A binder for this site on a bacterial polyketide cyclase has to deal with two kinds of chemistry at once. The target's strands and loops present mostly nonpolar side chains, including valine, phenylalanine and methionine, while the helical part of the site carries lysine, glutamate and aspartate. Nonpolar surface is generally favorable to bury, whereas a charged group that loses its water needs a new partner.

The target sequence is: MNSKTLTVSIKASPKKVFEFASKPENMPKWAQAFCKSIKMDGNAWRIETPMGPAKVRFVTDAKNGVLDHYVEVAPGVTVYVPMRVVANGKDSEVIFTLFQLPSMADDKFAEDIHMVEQDLSTLKKCCEG

The starting binder is a nanobody (VHH): EVQLVESGGGLVQAGGSLRLSCAASGFTYDFLFMGWYRQAPGKQRVVVASIYTNGVTYYPDSVKGRFTISRDNAKNTVYLQMNSLKPEDTAVYYCAKVYASRGLTGHWGQGTQVTVSS

Modelled complex:
């Protein structure tokens, strides 16, 4: 499966970055290309994306900087989004891996990459501000 | 290249009905669903109906019960039946094919104007 790992360097501590990015209610503040709004619905989170609703399940671990989420983009179809924050001295590196599903055209995968690059840039601004 | 062509828009009085069509052509990638979207002046484009490949549908509350999405696989066409139209339904309506990705990327049509007069 083709993949692309994206990174952003953030001049803020891993603790500060994790505390911001791990809160589901903050997703619309940084992941703006993806999440227009978010609401808790039972044991899951529902988001509004530019293309319609999706469900998100967050898997986080503060000790190891884990910021994973699983996006149910259609009934029975889930996209895994591994995301990490790691230390870089006093500062942070955020690591985000995209997978190209077999059915996805290369130009659409490139669009997804660009959307994530924008979102990571916004995350940097949110944490450094 | 995938092409999506919307048709069926126009001017209608409040309470009236319209049926939009979206004909898809060109090289086709596998996709998750097709959807209808609308953009009113000064507002963001929002979903009004989705139909997944397994036939499941989705509607936001603002149109549920008034709008119906359907699909004719033989014609590679999706439809939007819009009943009980209101002036607030006035917008440019777009069709899209949507692919599995974190960002839910897709191909878009050019749009068709729907104007509902009071």
């Amino acid at each position: 499966m083709n993949s692309k790992t994206l990174t952003v360097s953030i001049k803020a501590s891993p603790k500060k970055v994790f505390e911001f990015a791990s809160k589901p209610e903050n997703m619309p503040k940084w992941a703006q290309a993806f999440c227009k709004s978010i609401k808790m619905d039972g044991n899951a989170w529902r988001i509004e994306t530019p293309m319609g609703p999706a469900k998100v399940r967050f898997v986080t671990d503060a000790k190891n900087g884990v910021l994973d989420h699983y996006v149910e983009v259609a009934p029975g179809v889930t996209v895994y989004v591994p995301m990490r924050v790691v230390a870089n001295g006093k500062d942070s590196e955020v690591i985000f891996t995209l997978f190209q599903l077999p059915s996805m055209a290369d130009d659409k995968f490139a669009e997804d990459i660009h959307m994530v690059e924008q979102d990571l840039s916004t995350l940097k601004k949110c944490c450094e501000g | 290249e995938v092409q999506l062509v919307e048709s069926g828009g126009g001017l209608v009085q409040a309470g009236g009905s319209l049926r939009l069509s979206c004909a898809a052509s060109g090289f086709t990638y596998d996709f998750l669903f097709m959807g209808w979207y609308r953009q009113a002046p000064g507002k963001q484009r929002v979903v009004v109906a989705s139909i997944y490949t397994n036939g499941v549908t989705y509607y936001p509350d603002s149109v549920k019960g008034r709008f119906t999405i359907s699909r004719d696989n033989a014609k590679n066409t999706v439809y939007l039946q819009m009943n009980s139209l209101k002036p607030e339904d006035t917008a440019v309506y777009y069709c899209a094919k949507v692919y599995a990705s974190r960002g839910l990327t897709g191909h878009w049509g050019q749009g068709t104007q729907v104007t509902v007069s009071s």

All structures and outcomes here are predictions from a structural model, plausible but not checked by experiment. Residues are numbered sequentially along each chain, without an antibody numbering scheme. Every change is made in the binder, and each variant is built on and compared with the reference, meaning the best design so far.

Tyr29Ile + Tyr58Thr underperforms the starting design in silico. In the reference, Tyr29 of CDR1 rests against target Ala105, and Tyr58 of CDR2 lies on target Pro53. Neither replacement keeps a steady contact. The shorter, branched side chains probably cannot reach the surfaces that the rings cover, although the loss cannot be assigned to either change alone.

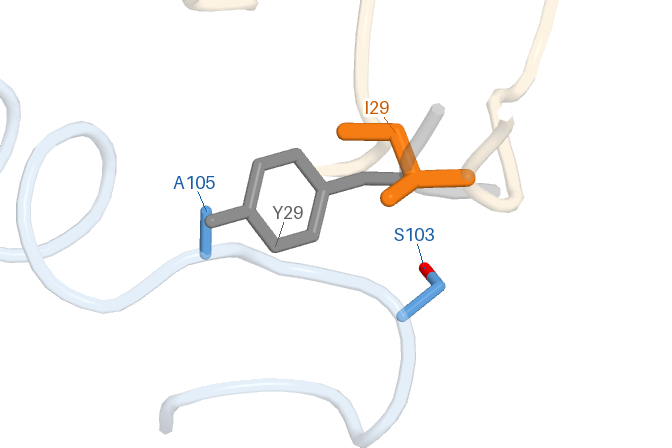
Tyr29Ile is shown near target Ser103 and Ala105, with the old side chain in gray, the new one in orange and target residues in blue. The close-ups each come from a single predicted structure, whose polar contacts are dashed; the text counts only contacts that most of the models share.

With Tyr99Trp + Gly106Asp, both in CDR3, the design underperforms by a wide margin in silico. Beforehand, binder Tyr99 has no stable contact, while the backbone of binder Gly106 hydrogen bonds to target Lys108. Afterward, the nanobody cannot be placed on the target with any confidence. Aspartate might disturb a backbone shape that glycine allows, or tryptophan might be too bulky, but there are no reliable contacts to decide between these ideas.

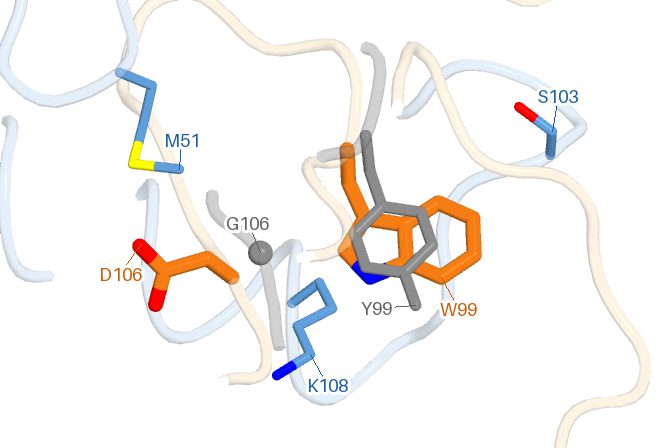
Tyr99Trp + Gly106Asp is shown with target Met51, Ser103 and Lys108.

Leu32Ile + Tyr52Arg underperforms the reference in silico. Leu32 in CDR1 covers target Val73, Ala74 and Val77, whereas isoleucine reaches only Val73. In CDR2, Tyr52 lies against target Ala74 and Pro75, and arginine keeps only Ala74. Framework Val47 also loses touch with target Gly52. Together, the changes seem to leave this nonpolar patch less well covered.

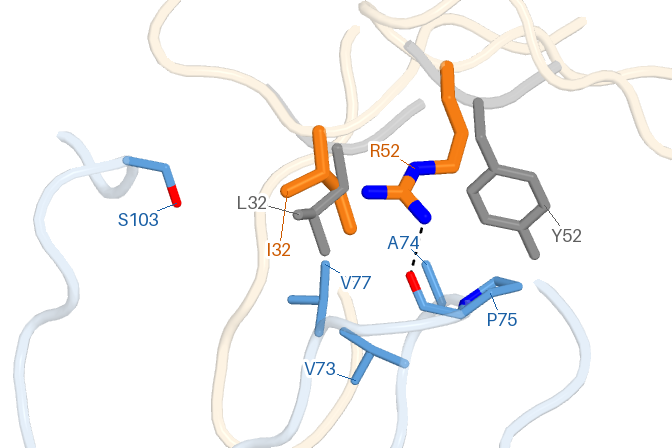
Leu32Ile + Tyr52Arg appears beside target Val73, Ala74, Pro75 and Val77.

Tyr99Phe on its own performs about level with the reference in silico and is not kept. Neither ring makes a lasting contact with the target, so the hydroxyl appears to contribute little in this setting.

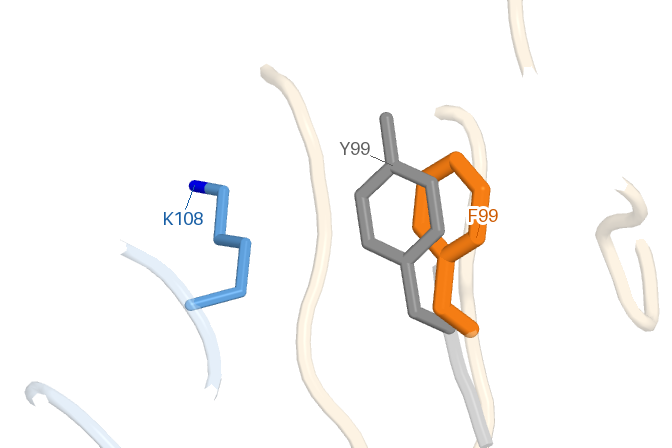
Tyr99Phe is drawn with target Lys108.

The CDR3 variant Arg102Pro underperforms in silico. Arginine suits this mixed site, lying against target Phe34, Phe96, Leu98 and Val116 while forming a salt bridge with target Asp119 and a backbone hydrogen bond to target Asp112. Proline touches only target Val79 and Phe96, and it has neither a charge nor a backbone NH to offer.

The rest of the interface shifts too. Binder Val56 meets target Pro75, binder Tyr99 meets target Met104, and binder Ser101 hydrogen bonds to target Asp112. Meanwhile, binder Tyr29 leaves target Ala105, and binder Leu32 leaves target Val73 and Ala74. The gains apparently do not cover the losses.

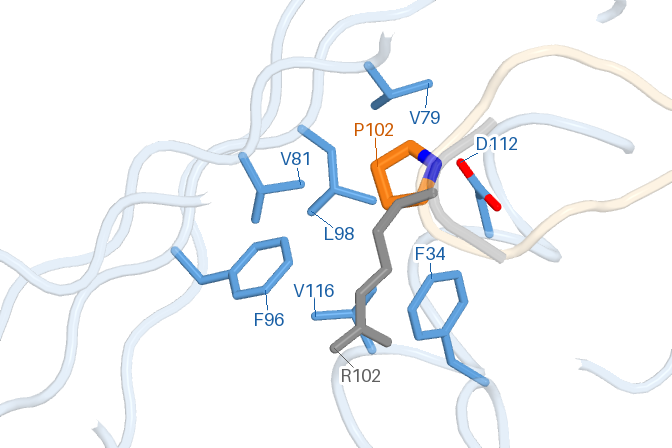
Arg102Pro is shown among target Phe34, Val79, Phe96, Leu98, Asp112 and Val116.

Arg102His roughly matches the reference in silico, so arginine stays. Histidine sits against target Phe96, Asp112 and Val116, keeps the backbone hydrogen bond to Asp112 and adds another hydrogen bond to that residue. The salt bridge with target Asp119 is gone, as are the contacts with target Phe34 and Leu98. This suggests that a different mix of packing and polar bonding can do much the same job.

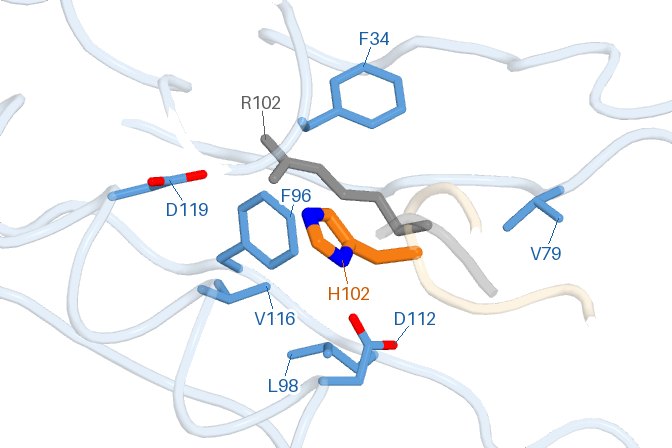
Arg102His is shown among target Phe34, Phe96, Leu98, Asp112, Val116 and Asp119.

In silico, Tyr52Gly underperforms the reference. Removing the side chain ends the packing against target Ala74 and Pro75, and glycine makes no steady contact in its place. Aromatic rings often pack well on proline, and this single change suggests that the tyrosine supplies useful coverage there.

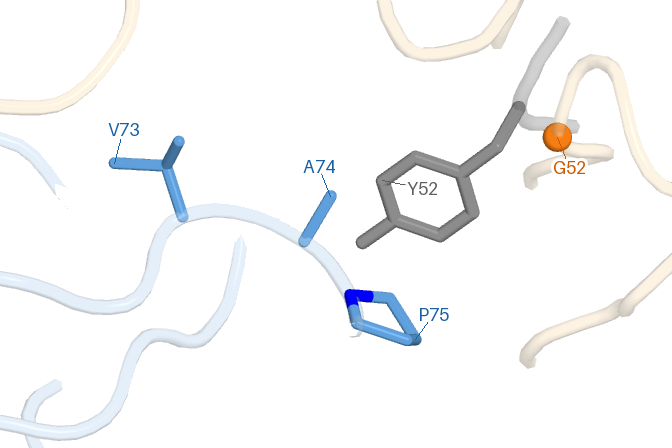
Tyr52Gly appears next to target Val73, Ala74 and Pro75.

Arg102Gly also underperforms in silico. The backbone hydrogen bond to target Asp112 survives, and binder Ser101 gains a hydrogen bond to the same aspartate, but the nonpolar packing and the salt bridge disappear. Taken with proline and histidine, this implies that binder position 102 needs a sizable side chain able to reach toward target Val116 and make a polar interaction.

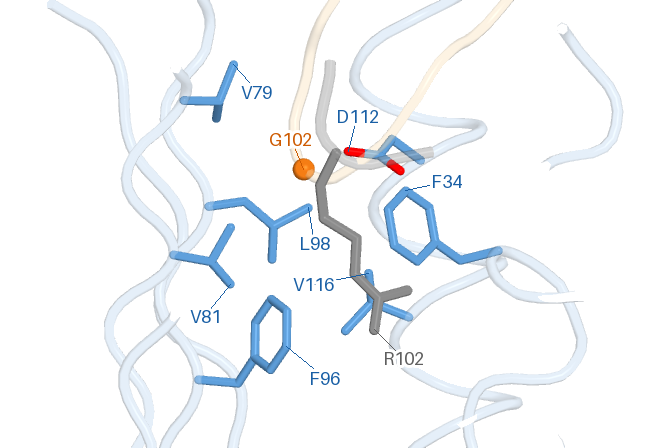
Arg102Gly is drawn with target Phe34, Phe96, Leu98, Asp112 and Val116.

The change Leu104Asp gives a variant that underperforms in silico. This CDR3 leucine nestles against target Met51 and Val73, while aspartate leaves both and touches target Met115 instead. A carboxylate is costly to strip of water and finds no charged partner among these residues, which probably explains the drop.

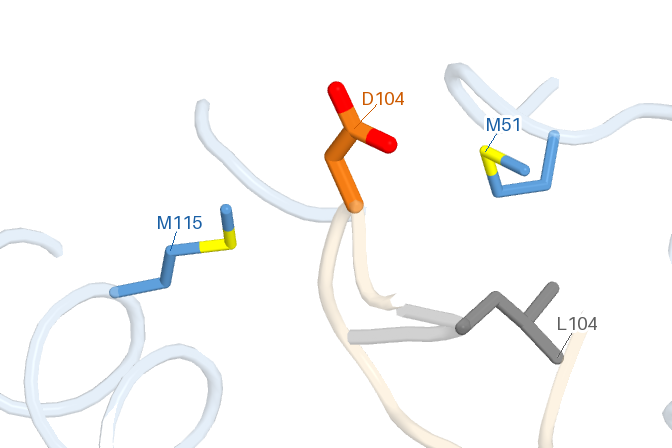
Leu104Asp is shown with target Met51 and Met115, with the old binder laid onto the new pose.

Thr105Val outperforms the reference in silico and is carried forward. Threonine at this CDR3 position touches only target Lys108, whereas valine also lies against target Glu111 and Asp112. The two side chains have nearly the same shape, with a methyl replacing the hydroxyl. Charged residues have nonpolar carbons below their tips, and valine plausibly fits against that part of the helix.

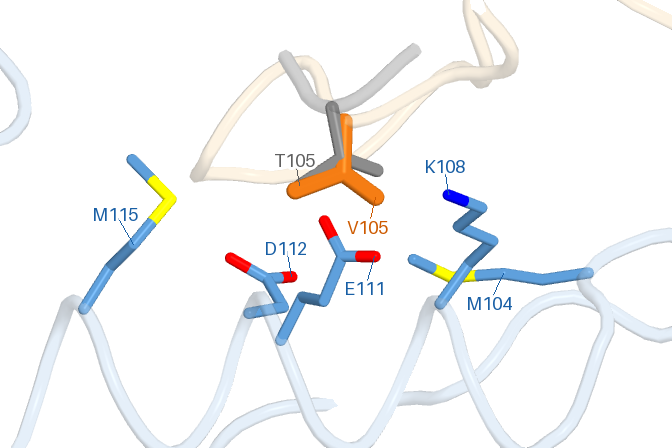
Thr105Val appears beside target Met104, Lys108, Glu111, Asp112 and Met115.

Against this new reference, Tyr29Phe comes out about even in silico and is not adopted. Binder Tyr29 touches target Ser103 and Ala105 here, and phenylalanine holds neither steadily, so these contacts seem to be worth little. That hints that Tyr58Thr matters in the earlier pair, though isoleucine at position 29 could carry a cost of its own.

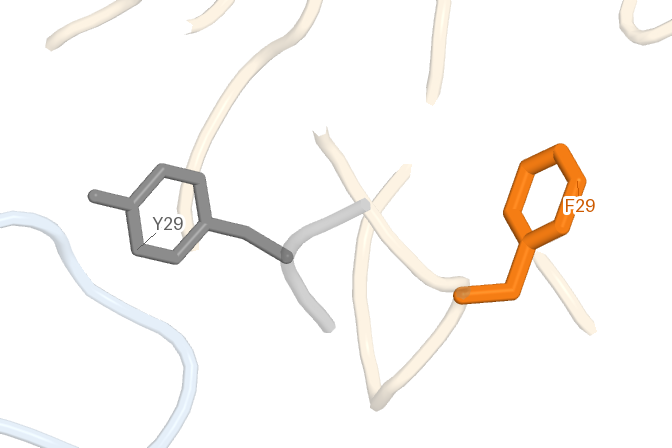
Tyr29Phe is shown with the old binder laid onto the new pose and no target residue close enough to draw.

Val56Ile makes no appreciable difference in silico, and the reference stands. Valine in CDR2 only grazes target Pro75, while the longer isoleucine settles against it. A fuller contact does not necessarily make a better design.

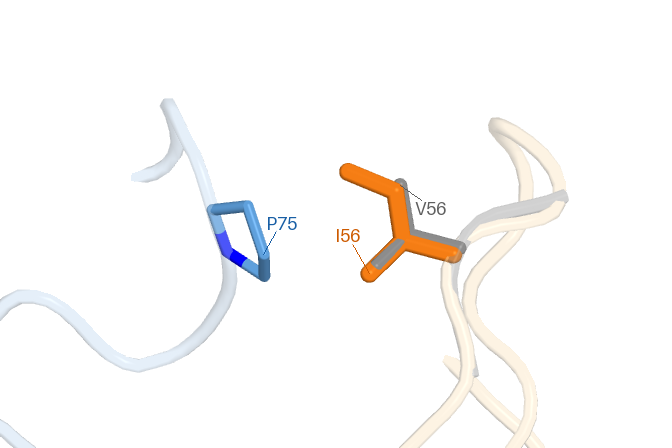
Val56Ile is drawn with target Pro75.

Ser101Tyr underperforms severely in silico. The small CDR3 serine sits against target Met104, whereas tyrosine lies on target Asp112 and Met115. Its neighbor, binder Arg102, loses contact with target Val116. A likely reading is that the ring finds room on the helix at the expense of the arginine's fit.

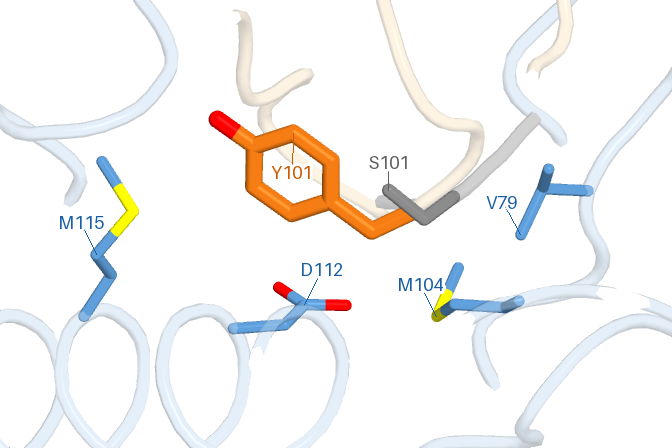
Ser101Tyr is shown among target Val79, Met104, Asp112 and Met115.

With Val105Trp, the design again greatly underperforms the reference in silico. Tryptophan keeps target Lys108 and reaches target Met104, but gives up target Glu111 and Asp112. The losses spread along CDR3: Tyr99 leaves target Lys108, Gly103 loses its backbone hydrogen bond to target Asp112, and Leu104 leaves target Thr49. The benefit of valine therefore seems to depend on its compact size as well as its nonpolar character.

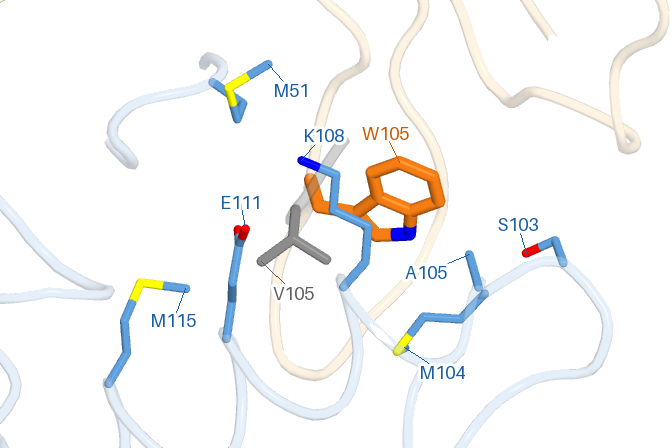
Val105Trp appears with target Met51, Met104, Lys108, Glu111 and Met115.

Ala96Lys + Tyr99Phe underperforms by a large margin in silico. Ala96, at the base of CDR3, only brushes target Met51, while lysine packs against it and hydrogen bonds to its backbone. Framework Tyr37 loses those same interactions. Binder Tyr99 touches target Met104 and Lys108 in this reference, and phenylalanine keeps only Lys108. Elsewhere, binder Leu32 loses target Ala74, binder Tyr52 gains target Val77, and binder Ser101 hydrogen bonds to target Asp112.

Displacement of Tyr37 by the lysine is a reasonable suspect, given the neutral result for Tyr99Phe alone. That result comes from a background where Tyr99 has no steady contact, however, so it does not settle the matter.

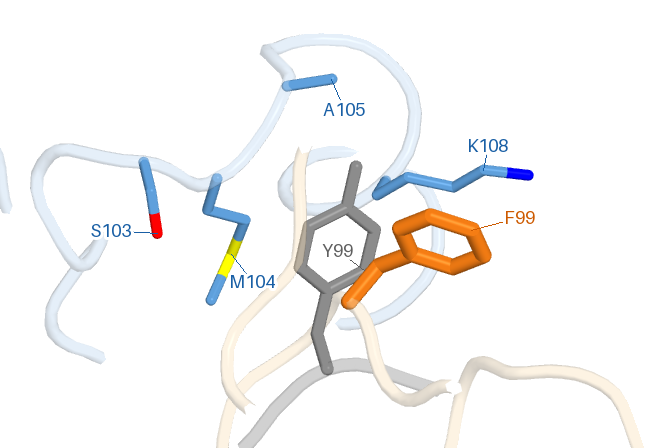
Tyr99Phe is drawn with target Ser103, Met104, Ala105 and Lys108.

In silico, Val56Asp outperforms the reference and takes its place. Aspartate, like valine, makes only glancing contact with target Pro75. The new contacts arise in CDR3, where Ala100 meets target Val73, and Ser101 touches target Phe109 and hydrogen bonds to target Asp112. A charged group may be comfortable at the edge of the interface, but the local contacts do not explain the gain.

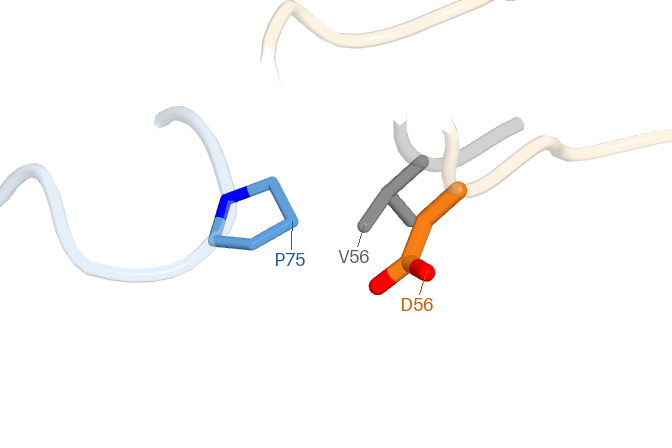
Val56Asp is shown beside target Pro75.

The CDR1 pair Asp30Gly + Leu32Val outperforms that reference in silico, and both changes are kept. Binder position 30 just skims target Ser103 before and after. Binder Leu32 touches target Val73 and Val77, while valine retains only Val77, so added contact at these positions cannot be the explanation. Removing a charge, freeing the backbone or trimming a side chain might help the loop settle, but neither change can be credited separately.

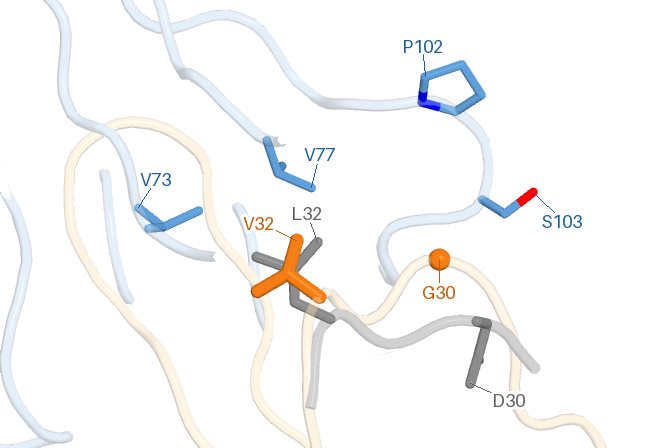
Asp30Gly + Leu32Val appears with target Val73, Val77, Pro102 and Ser103.

The best design overall carries Asp30Gly + Leu32Val + Val56Asp + Thr105Val. It far outperforms the starting nanobody in silico, and its interface is predicted with confidence.

Its sequence is: EVQLVESGGGLVQAGGSLRLSCAASGFTYGFVFMGWYRQAPGKQRVVVASIYTNGDTYYPDSVKGRFTISRDNAKNTVYLQMNSLKPEDTAVYYCAKVYASRGLVGHWGQGTQVTVSS

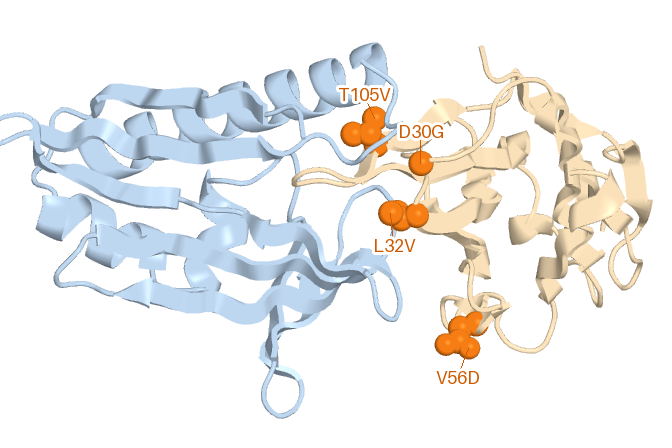
The whole final complex is shown with the target in pale blue, the binder in pale orange and the side chains that differ from the start as orange spheres.

For this target, the predictions favor a CDR3 that spans the nonpolar patch and the charged helix. Binder position 102 does best with a substantial side chain that combines packing on target Phe96 and Val116 with polar bonding, as arginine and histidine both do. Around it, the favored binder residues are a small serine at 101, a nonpolar leucine at 104 against target Met51 and Val73, and a compact valine at 105 along the helix. Binder Gly103 and Gly106 supply backbone hydrogen bonds to target Asp112 and Lys108, respectively.

Outside CDR3, the predictions favor keeping the ring of binder Tyr52 on target Ala74 and Pro75. Binder Tyr37 on target Met51 and binder Tyr58 on target Pro53 also look worth preserving, on less direct evidence. Aspartate is preferred at binder position 56, and glycine at 30 with valine at 32 is preferred as a pair. The changes to avoid in the binder are large aromatic rings at 101 or 105, aspartate at 104, glycine or proline at 102, and glycine at 52, along with the combinations Tyr99Trp + Gly106Asp and Ala96Lys + Tyr99Phe. Several of the largest predicted losses come from variants that gain a contact while dislodging a neighbor, so judge each larger side chain by what happens to the residues around it.